Mutating a minibinder against a Xanthomonadales antitoxin domain protein

The target is the antitoxin Xre/MbcA/ParS-like toxin-binding domain-containing protein from Xanthomonadales.

Target sequence: MNESGDSDDRARGGRTSVFHTARRRREQLLARGWPTAQDLAELLTGHGLTPDVAALRESGALLGAWSAADRAFVYPDCQFDREGHLLSAIRPLLTMLPAGGDPGGWRRVFWLYGPRDALDGQTPAHWLSRDPDRVLALAQLEFGVPAPRT

Starting binder: SISESEIEYIDDILILLFYVASQFPRAWEILDEFFKEVKKGGLSDEELRELIERFRRDLIRFFRENGLLTDEVERELERFFRLLVKLMVEN

Computed backbone of the complex, before any changes:
């Protein structure tokens, strides 16, 4: 560790700050290399002529996460199967997950990528392609019933 | 009056607060109470200032009580609340 640079930057509260922890977690998730709208359209069509990925996000059919570095939405990888198709569980899941106050999608992202004891220590993102009913049941338990009945 | 970079700062802090809320149910409650009142609308400028001040007090108390209120976090939150007033009240 260099005496002058790295220690001073970290000492300004990075190691003890929950905000530093949150920034690091967001960076870790973005480092997974989530597709852009352009990447996703190319994957789905194979030729670059696109379905309107932004419209899918805006209608609640697809979750985007705002990347400040890219100044664009990127699309969490847990939503797609091995062939790159959007999982059918996404729309019902997003209906159940609260989004109030969060235009960048990160409220739902942190729920999806947070480990749960009820999921054997794995994340909802881990189970979404493997056992989507398990994830939907968890979301129903945590957020469902009082509001979504209508 | 409020700049694009100031809006980006507000958004960045909100993202961090939703991370905290994912870890602490009380922080979740504080954020939900605030955004519920904002969504209702119909608040005067003075009522918005009072709402933001209650939100500020509840968050600062939460951070302090959970040992999360470092000097840096406190400075970032104070800037966040100043900018929130600027955004929501001082159009």
């Amino acid at each position: 560790m260099n005496e002058s640079g790295d220690s001073d930057d970290r000492a300004r509260g990075g190691r003890t700050s929950v905000f530093h922890t949150a920034r690091r977690r967001r960076e870790q998730l973005l480092a997974r290399g989530w597709p852009t709208a352009q990447d996703l359209a190319e994957l789905l069509t194979g030729h670059g002529l696109t379905p309107d990925v932004a419209a899918l996000r805006e209608s609640g059919a697809l979750l985007g996460a705002w990347s400040a570095a890219d100044r664009a939405f990127v699309y969490p990888d847990c939503q797609f199967d091995r062939e790159g198709h959007l999982l059918s569980a996404i729309r019902p899941l997003l209906t159940m997950l609260p989004a109030g106050g969060d235009p960048g999608g990160w409220r739902r992202v942190f729920w999806l990528y947070g480990p749960r004891d009820a999921l054997d220590g794995q994340t909802p993102a881990h189970w979404l392609s493997r056992d989507p009913d398990r994830v939907l049941a968890l979301a129903q338990l945590e957020f469902g019933v009082p509001a979504p009945r209508t | 009056s409020i700049s694009e970079s100031e809006i980006e700062y507000i958004d960045d802090i909100l993202i961090l607060l939703f991370y905290v809320a994912s870890q602490f149910p009380r922080a979740w409650e504080i954020l939900d109470e605030f955004f519920k009142e904002v969504k209702k609308g119909g608040l005067s400028d003075e009522e918005l200032r009072e709402l933001i001040e209650r939100f500020r007090r509840d968050l600062i108390r939460f951070f302090r009580e959970n040992g999360l209120l470092t000097d840096e976090v406190e400075r970032e939150l104070e800037r966040f609340f100043r900018l929130l007033v600027k955004l929501m009240v001082e159009n």

All structures and changes in binding here are computed, not measured.

The first design is E4→T/F18→E/E76→N. Binder E4 forms a salt bridge with target R71, F18 lies against target G101, D102 and R107, and E76 meets target F19 and R23. The combination is expected to reduce affinity. E18 pairs with R107 but brings negative charge close to D102, and the salt bridges from binder positions 4, 8 and 76 disappear. Any of these could contribute.

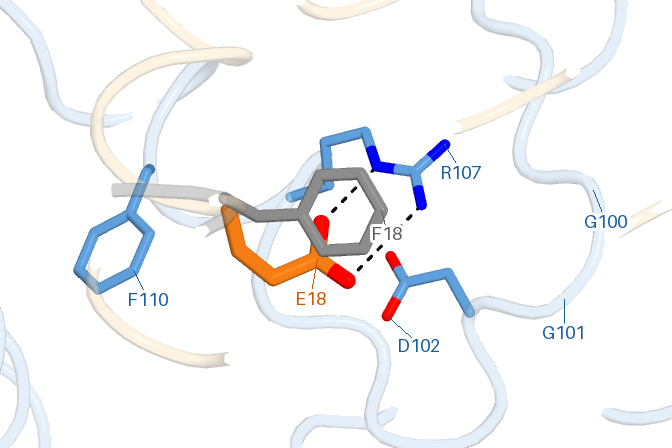
F18→E near target G101, D102 and R107, with old side chains gray, new ones orange and target residues blue. Throughout, dashed lines are the polar contacts of just the one model drawn; a bond that most other predictions lack is treated as absent in the text.

Y19→F removes the hydroxyl from a first-helix ring that rests on target T21, A22, R25 and F110. The mutation is predicted to be neutral. Phenylalanine keeps the same partners, suggesting the hydroxyl is dispensable.

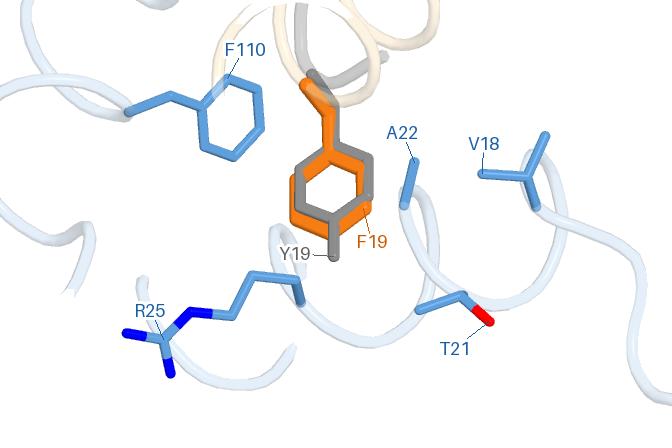
Y19→F with target T21, A22, R25 and F110.

Y19→L puts a branched side chain on that same patch. This is expected to be a much weaker binder. The model cannot place it reliably, so its contacts are unknown, but the site probably needs a flat aromatic ring.

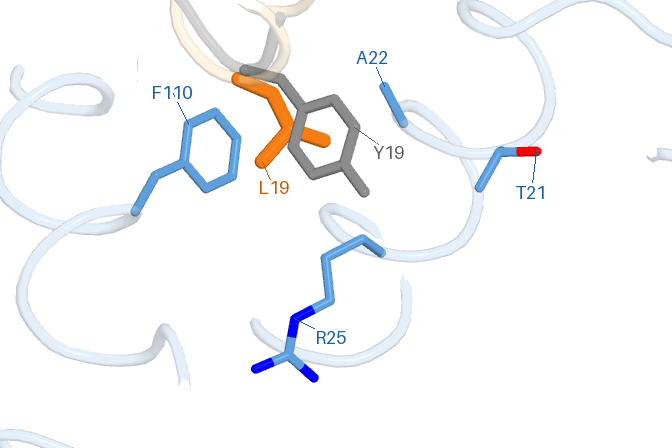
Y19→L beside target T21, A22, R25 and F110.

D12→E lengthens a first-helix acid that pairs with target R23 and R26. It is expected to enhance affinity and becomes the current lead. Both salt bridges remain, and on the second helix W28 gains target P98 and F143 while F35 gains G100. The extra reach may let the binder settle more comfortably.

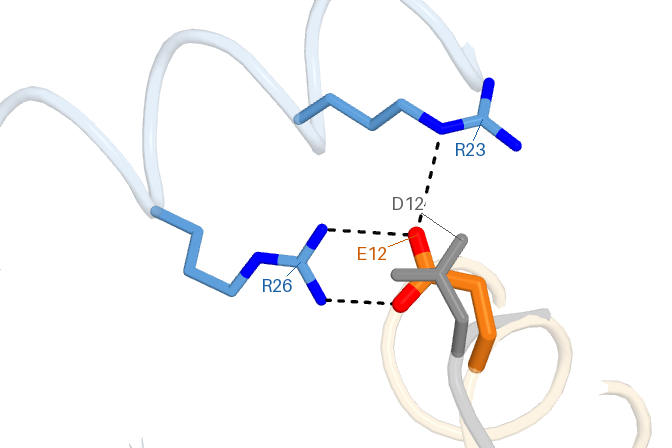
D12→E with target R23 and R26.

T70→E changes a loop residue that only grazes target S17. Predicted binding is unchanged, and the lead stays. Glutamate makes fuller contact with S17, apparently to little effect.

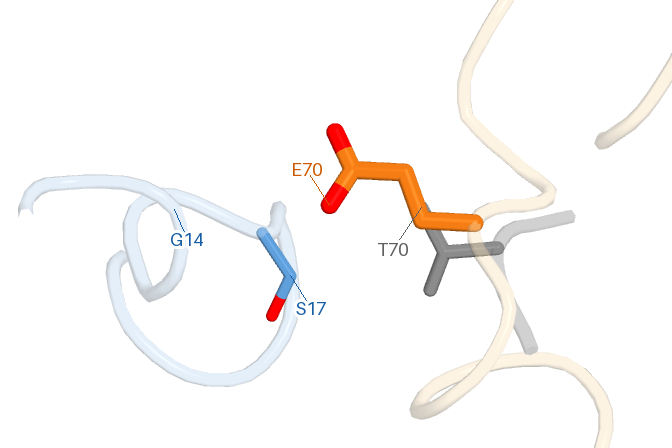
T70→E near target G14 and S17.

L16→R adds a charge where leucine nestles against target F19, A22 and R23. By the model, this design is far less likely to bind. Arginine keeps those neighbors but sits close to target R23 and R26, and binder E12 and E76 lose their salt bridges to R23. Repulsion is the likely cause.

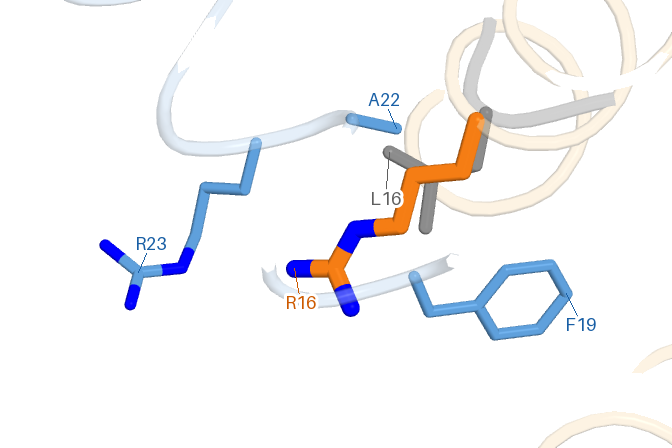
L16→R with target F19, A22 and R23.

Next is E12→R/E72→T/L77→V. E12 pairs with target R23 and R26, while on the fourth helix E72 hydrogen-bonds to target H20 and L77 touches target F19. The set is predicted to be strongly deleterious. R12 finds no stable partner, T72 bonds to target D9 instead, and V77 still reaches F19. Charge reversal is the main suspect, though it is not isolated.

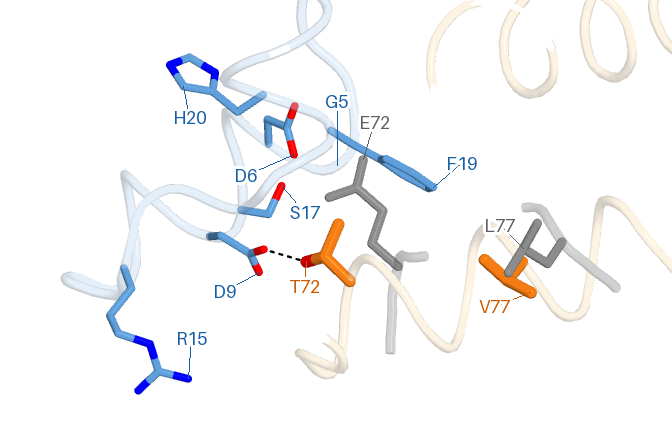
E72→T/L77→V near target D9, F19 and H20.

V20→Y enlarges a residue that contacts target V18. A large drop in affinity is expected. Tyrosine hydrogen-bonds to the V18 backbone, but binder F63 shifts from target F19 to V18, and E76 loses target R23. The ring seems to crowd its neighbors out of position.

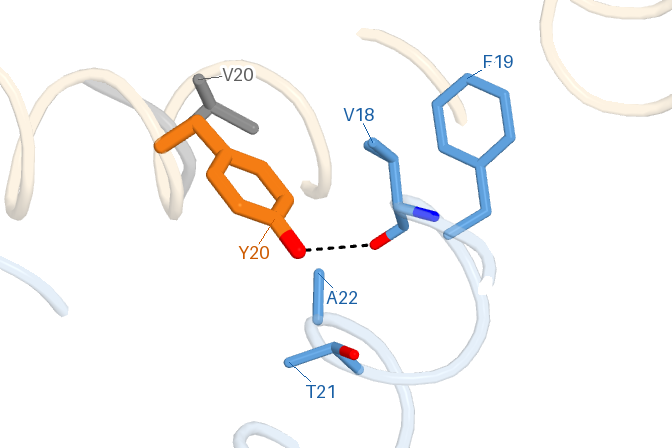
V20→Y with target V18 and F19.

Y19→L/D32→W/E76→D alters the ring on target F110 and the acids paired with target R107 and R23, respectively. It is expected to be a far weaker binder. No dependable structure emerges. Y19→L was enough to cause this alone, so we learn little about the other two.

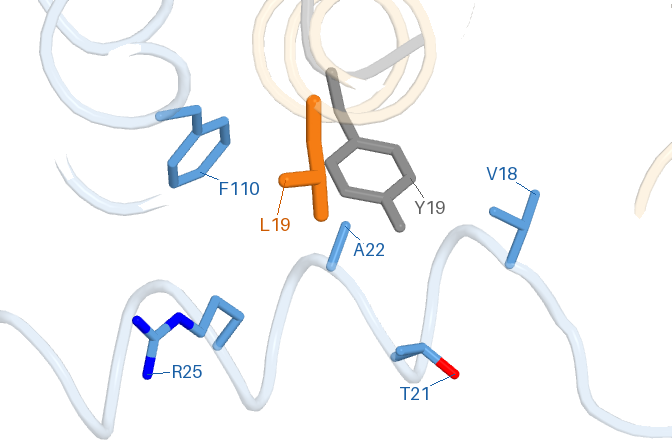
Y19→L near target A22, R25 and F110.

V73→A trims a fourth-helix residue that leans on target F19. The mutation is predicted to be deleterious. Alanine only brushes target S17 and F19, probably leaving the ring less well covered.

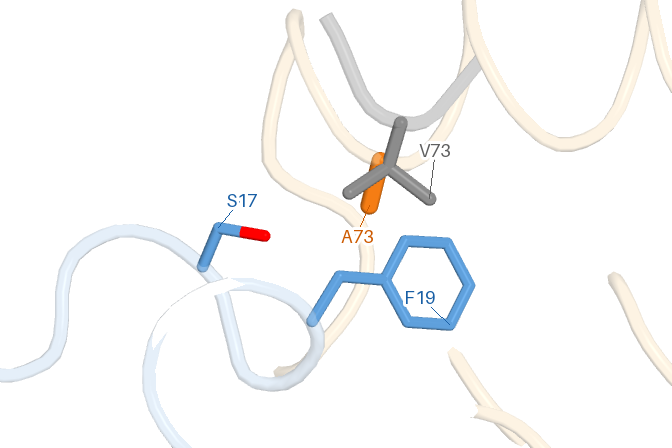
V73→A with target S17 and F19.

In L14→M/L17→F/F35→L, the original L14 skims target G101, L17 touches target F19, and F35 covers target G100 and G101. The model sees little difference, so none is kept. M14 has no lasting contact, F17 holds on to F19, and L35 retains G101. These positions appear to accept other hydrophobic side chains.

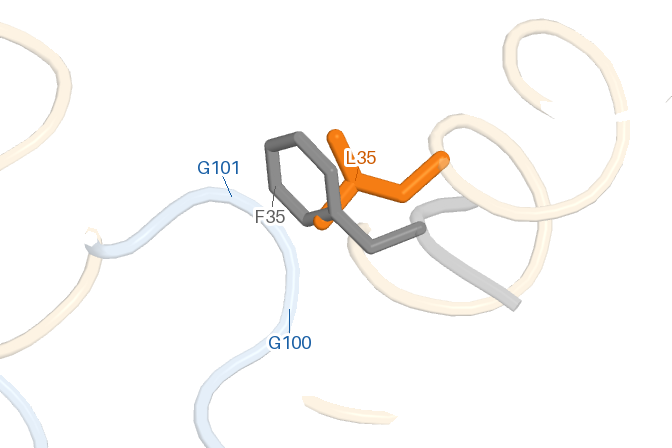
F35→L with target G100 and G101.

L16→F/D32→Y/E72→S replaces the leucine against target F19, A22 and R23, along with the partners of target R107 and H20. This design is much less likely to bind, by the model. Its placement is too uncertain to read contacts from. Crowding at position 16 and lost polar pairings are both plausible reasons.

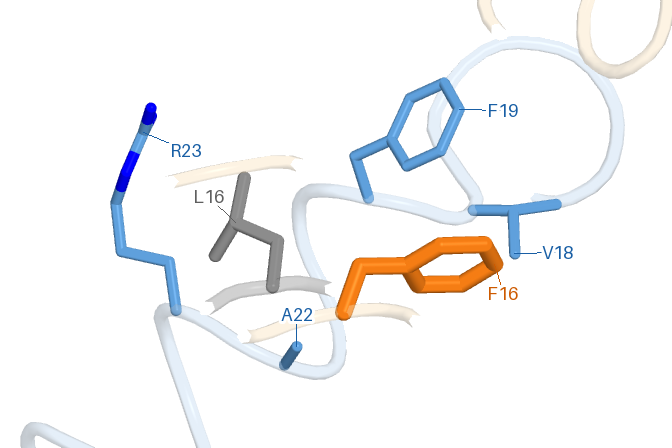
L16→F near target F19, A22 and R23.

L14→A/Y19→F/D32→T changes the light contact with target G101, the ring on target F110 and the salt bridge to target R107. Affinity is expected to fall. Positions 14 and 19 keep their neighbors, while T32 offers R107 only a hydrogen bond. Since Y19→F was neutral earlier, the lost charge or the smaller residue at 14 is more likely responsible.

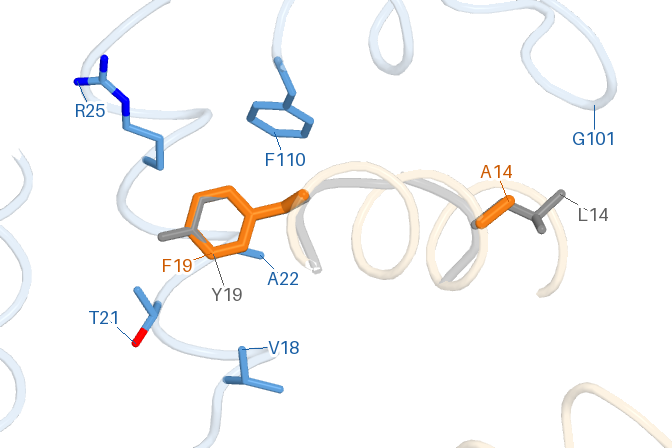
Y19→F/L14→A with target R25, G101 and F110.

I15→T/L16→S/Y19→F pairs the same ring swap with changes to I15, which rests on target W106 and F110, and L16, on target F19, A22 and R23. The result is expected to be a weaker binder. T15 keeps its partners and adds target R26, but S16 retains only F19. Smaller, polar side chains probably bury less of this surface.

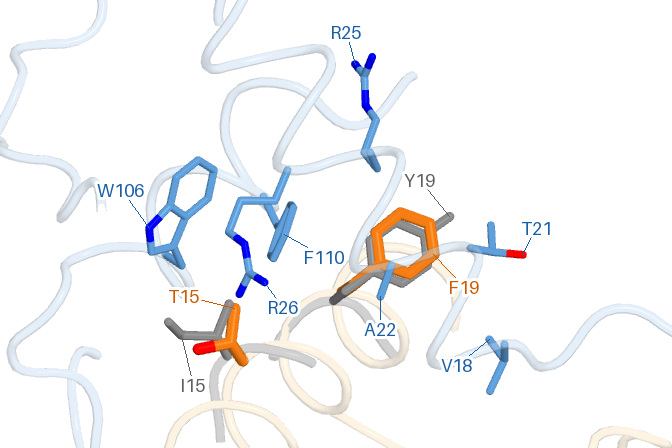
Y19→F/I15→T with target R26, W106 and F110.

F18→S removes the ring lying against target G101, D102 and R107. The change is predicted to be neutral and is not kept. Serine contacts R107 and target F110, and binder A21 and L31 also meet R107, perhaps making up for the missing ring and for the salt bridge that D32 loses.

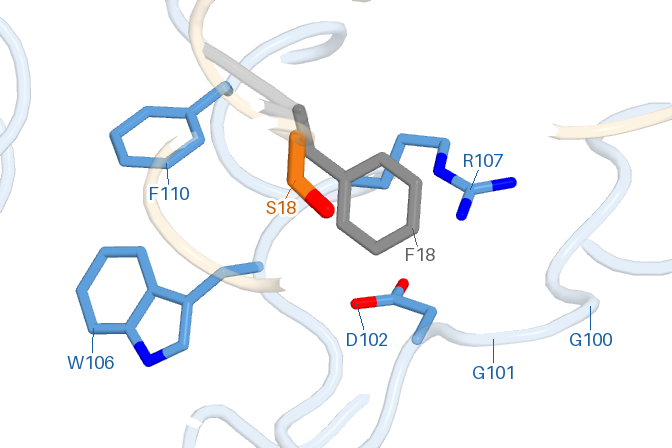
F18→S with target G101, D102, R107 and F110.

Y19→F/F24→Y/A27→L combines the ring swap over target T21, A22, R25 and F110 with mutations at a loop and a second-helix position, neither in regular contact with the target. It is expected to be a stronger binder, and all three join E12 in the current lead. Y24 and L27 still make no lasting contact. Binder F18 gains target F110 and V20 gains target F19, while W28 loses target P98 and F143. The contacts do not clearly explain the gain, which might come from packing within the binder.

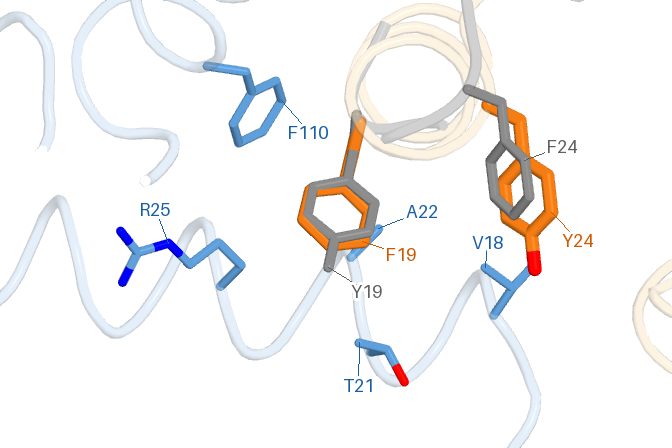
Y19→F/F24→Y with target T21, A22, R25 and F110.

E12→D/L16→N/F19→Y restores the original residues facing target R23/R26 and F110, and replaces the leucine against target F19, A22 and R23. Expected affinity is about the same, so the lead holds. D12 keeps its salt bridges and adds a backbone hydrogen bond to R26, and Y19 keeps its partners. N16 stays on target F19 and A22 and also bonds to R26, which may be why a polar residue is tolerated here.

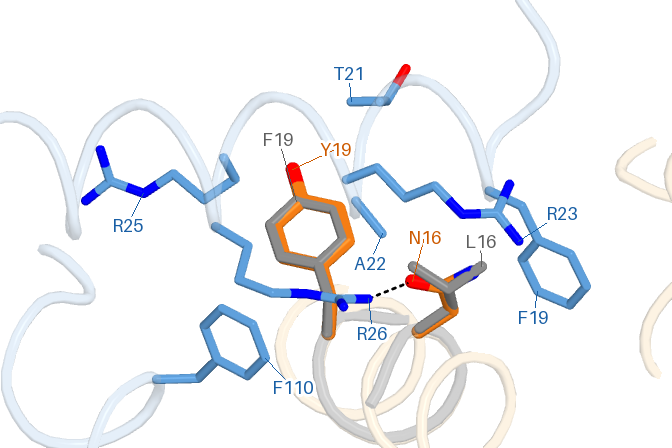
F19→Y/L16→N with target F19, A22, R26 and F110.

In I13→K/I15→L/L68→F, the original I13 grazes target F19 and R23, I15 sits on target W106 and F110, and the loop residue L68 touches target V18. Together they are predicted to be highly deleterious. K13 lies against F19, L15 trades W106 for target R26, and F68 leaves V18. Lost packing and a positive charge near the target's arginines could both matter.

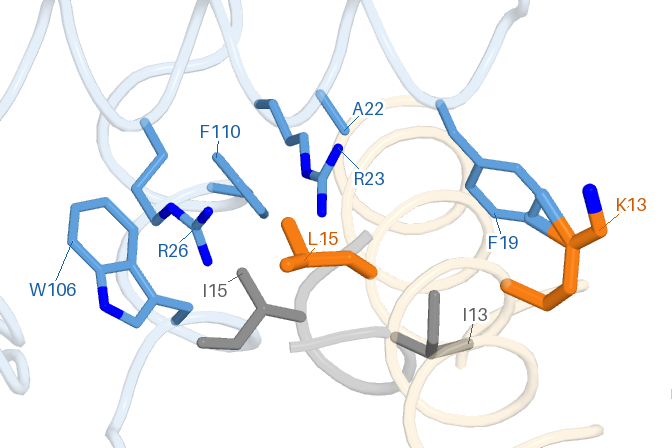
I15→L/I13→K with target F19, R23, R26 and W106.

The best design overall carries D12→E/Y19→F/F24→Y/A27→L. It is expected to be a much stronger binder than the start, and its modelled interface is confident.

Final binder: SISESEIEYIDEILILLFFVASQYPRLWEILDEFFKEVKKGGLSDEELRELIERFRRDLIRFFRENGLLTDEVERELERFFRLLVKLMVEN

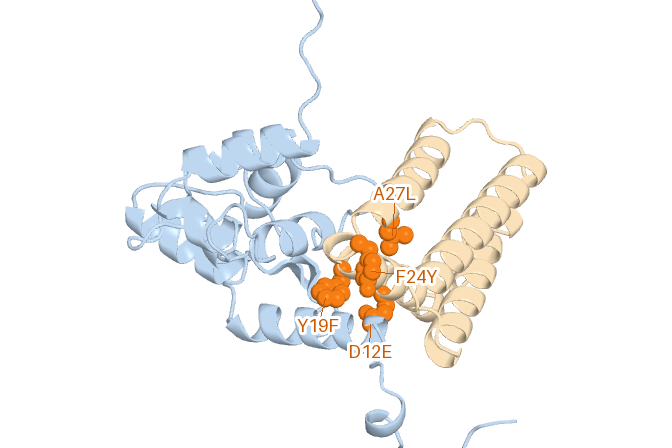
The final complex, with the target pale blue, the binder pale orange and side chains that differ from the start as orange spheres.

The predictions favor a binder that wraps target V18 and F19 in hydrophobic side chains, at positions 16, 17, 20, 63, 68, 73 and 77. Size matters, with valine preferred to tyrosine at 20 and to alanine at 73. Position 19 wants phenylalanine or tyrosine against target T21, A22, R25 and F110, with isoleucine at 15 covering target W106 and F110. Position 18 can do without its ring.

Around this core, the model favors acids facing the target's arginines: E12 for R23 and R26, E76 for R23, D32 for R107, and E4 and E8 for R71, although only position 12 was mutated alone. Leucine suits position 16, and asparagine is tolerated in one combination. Y24 and L27 are worth keeping together with binder F19. The things to avoid are positive charge near target R23 and R26, leucine at 19, a bulky ring at 20 and a side chain as small as alanine at 73.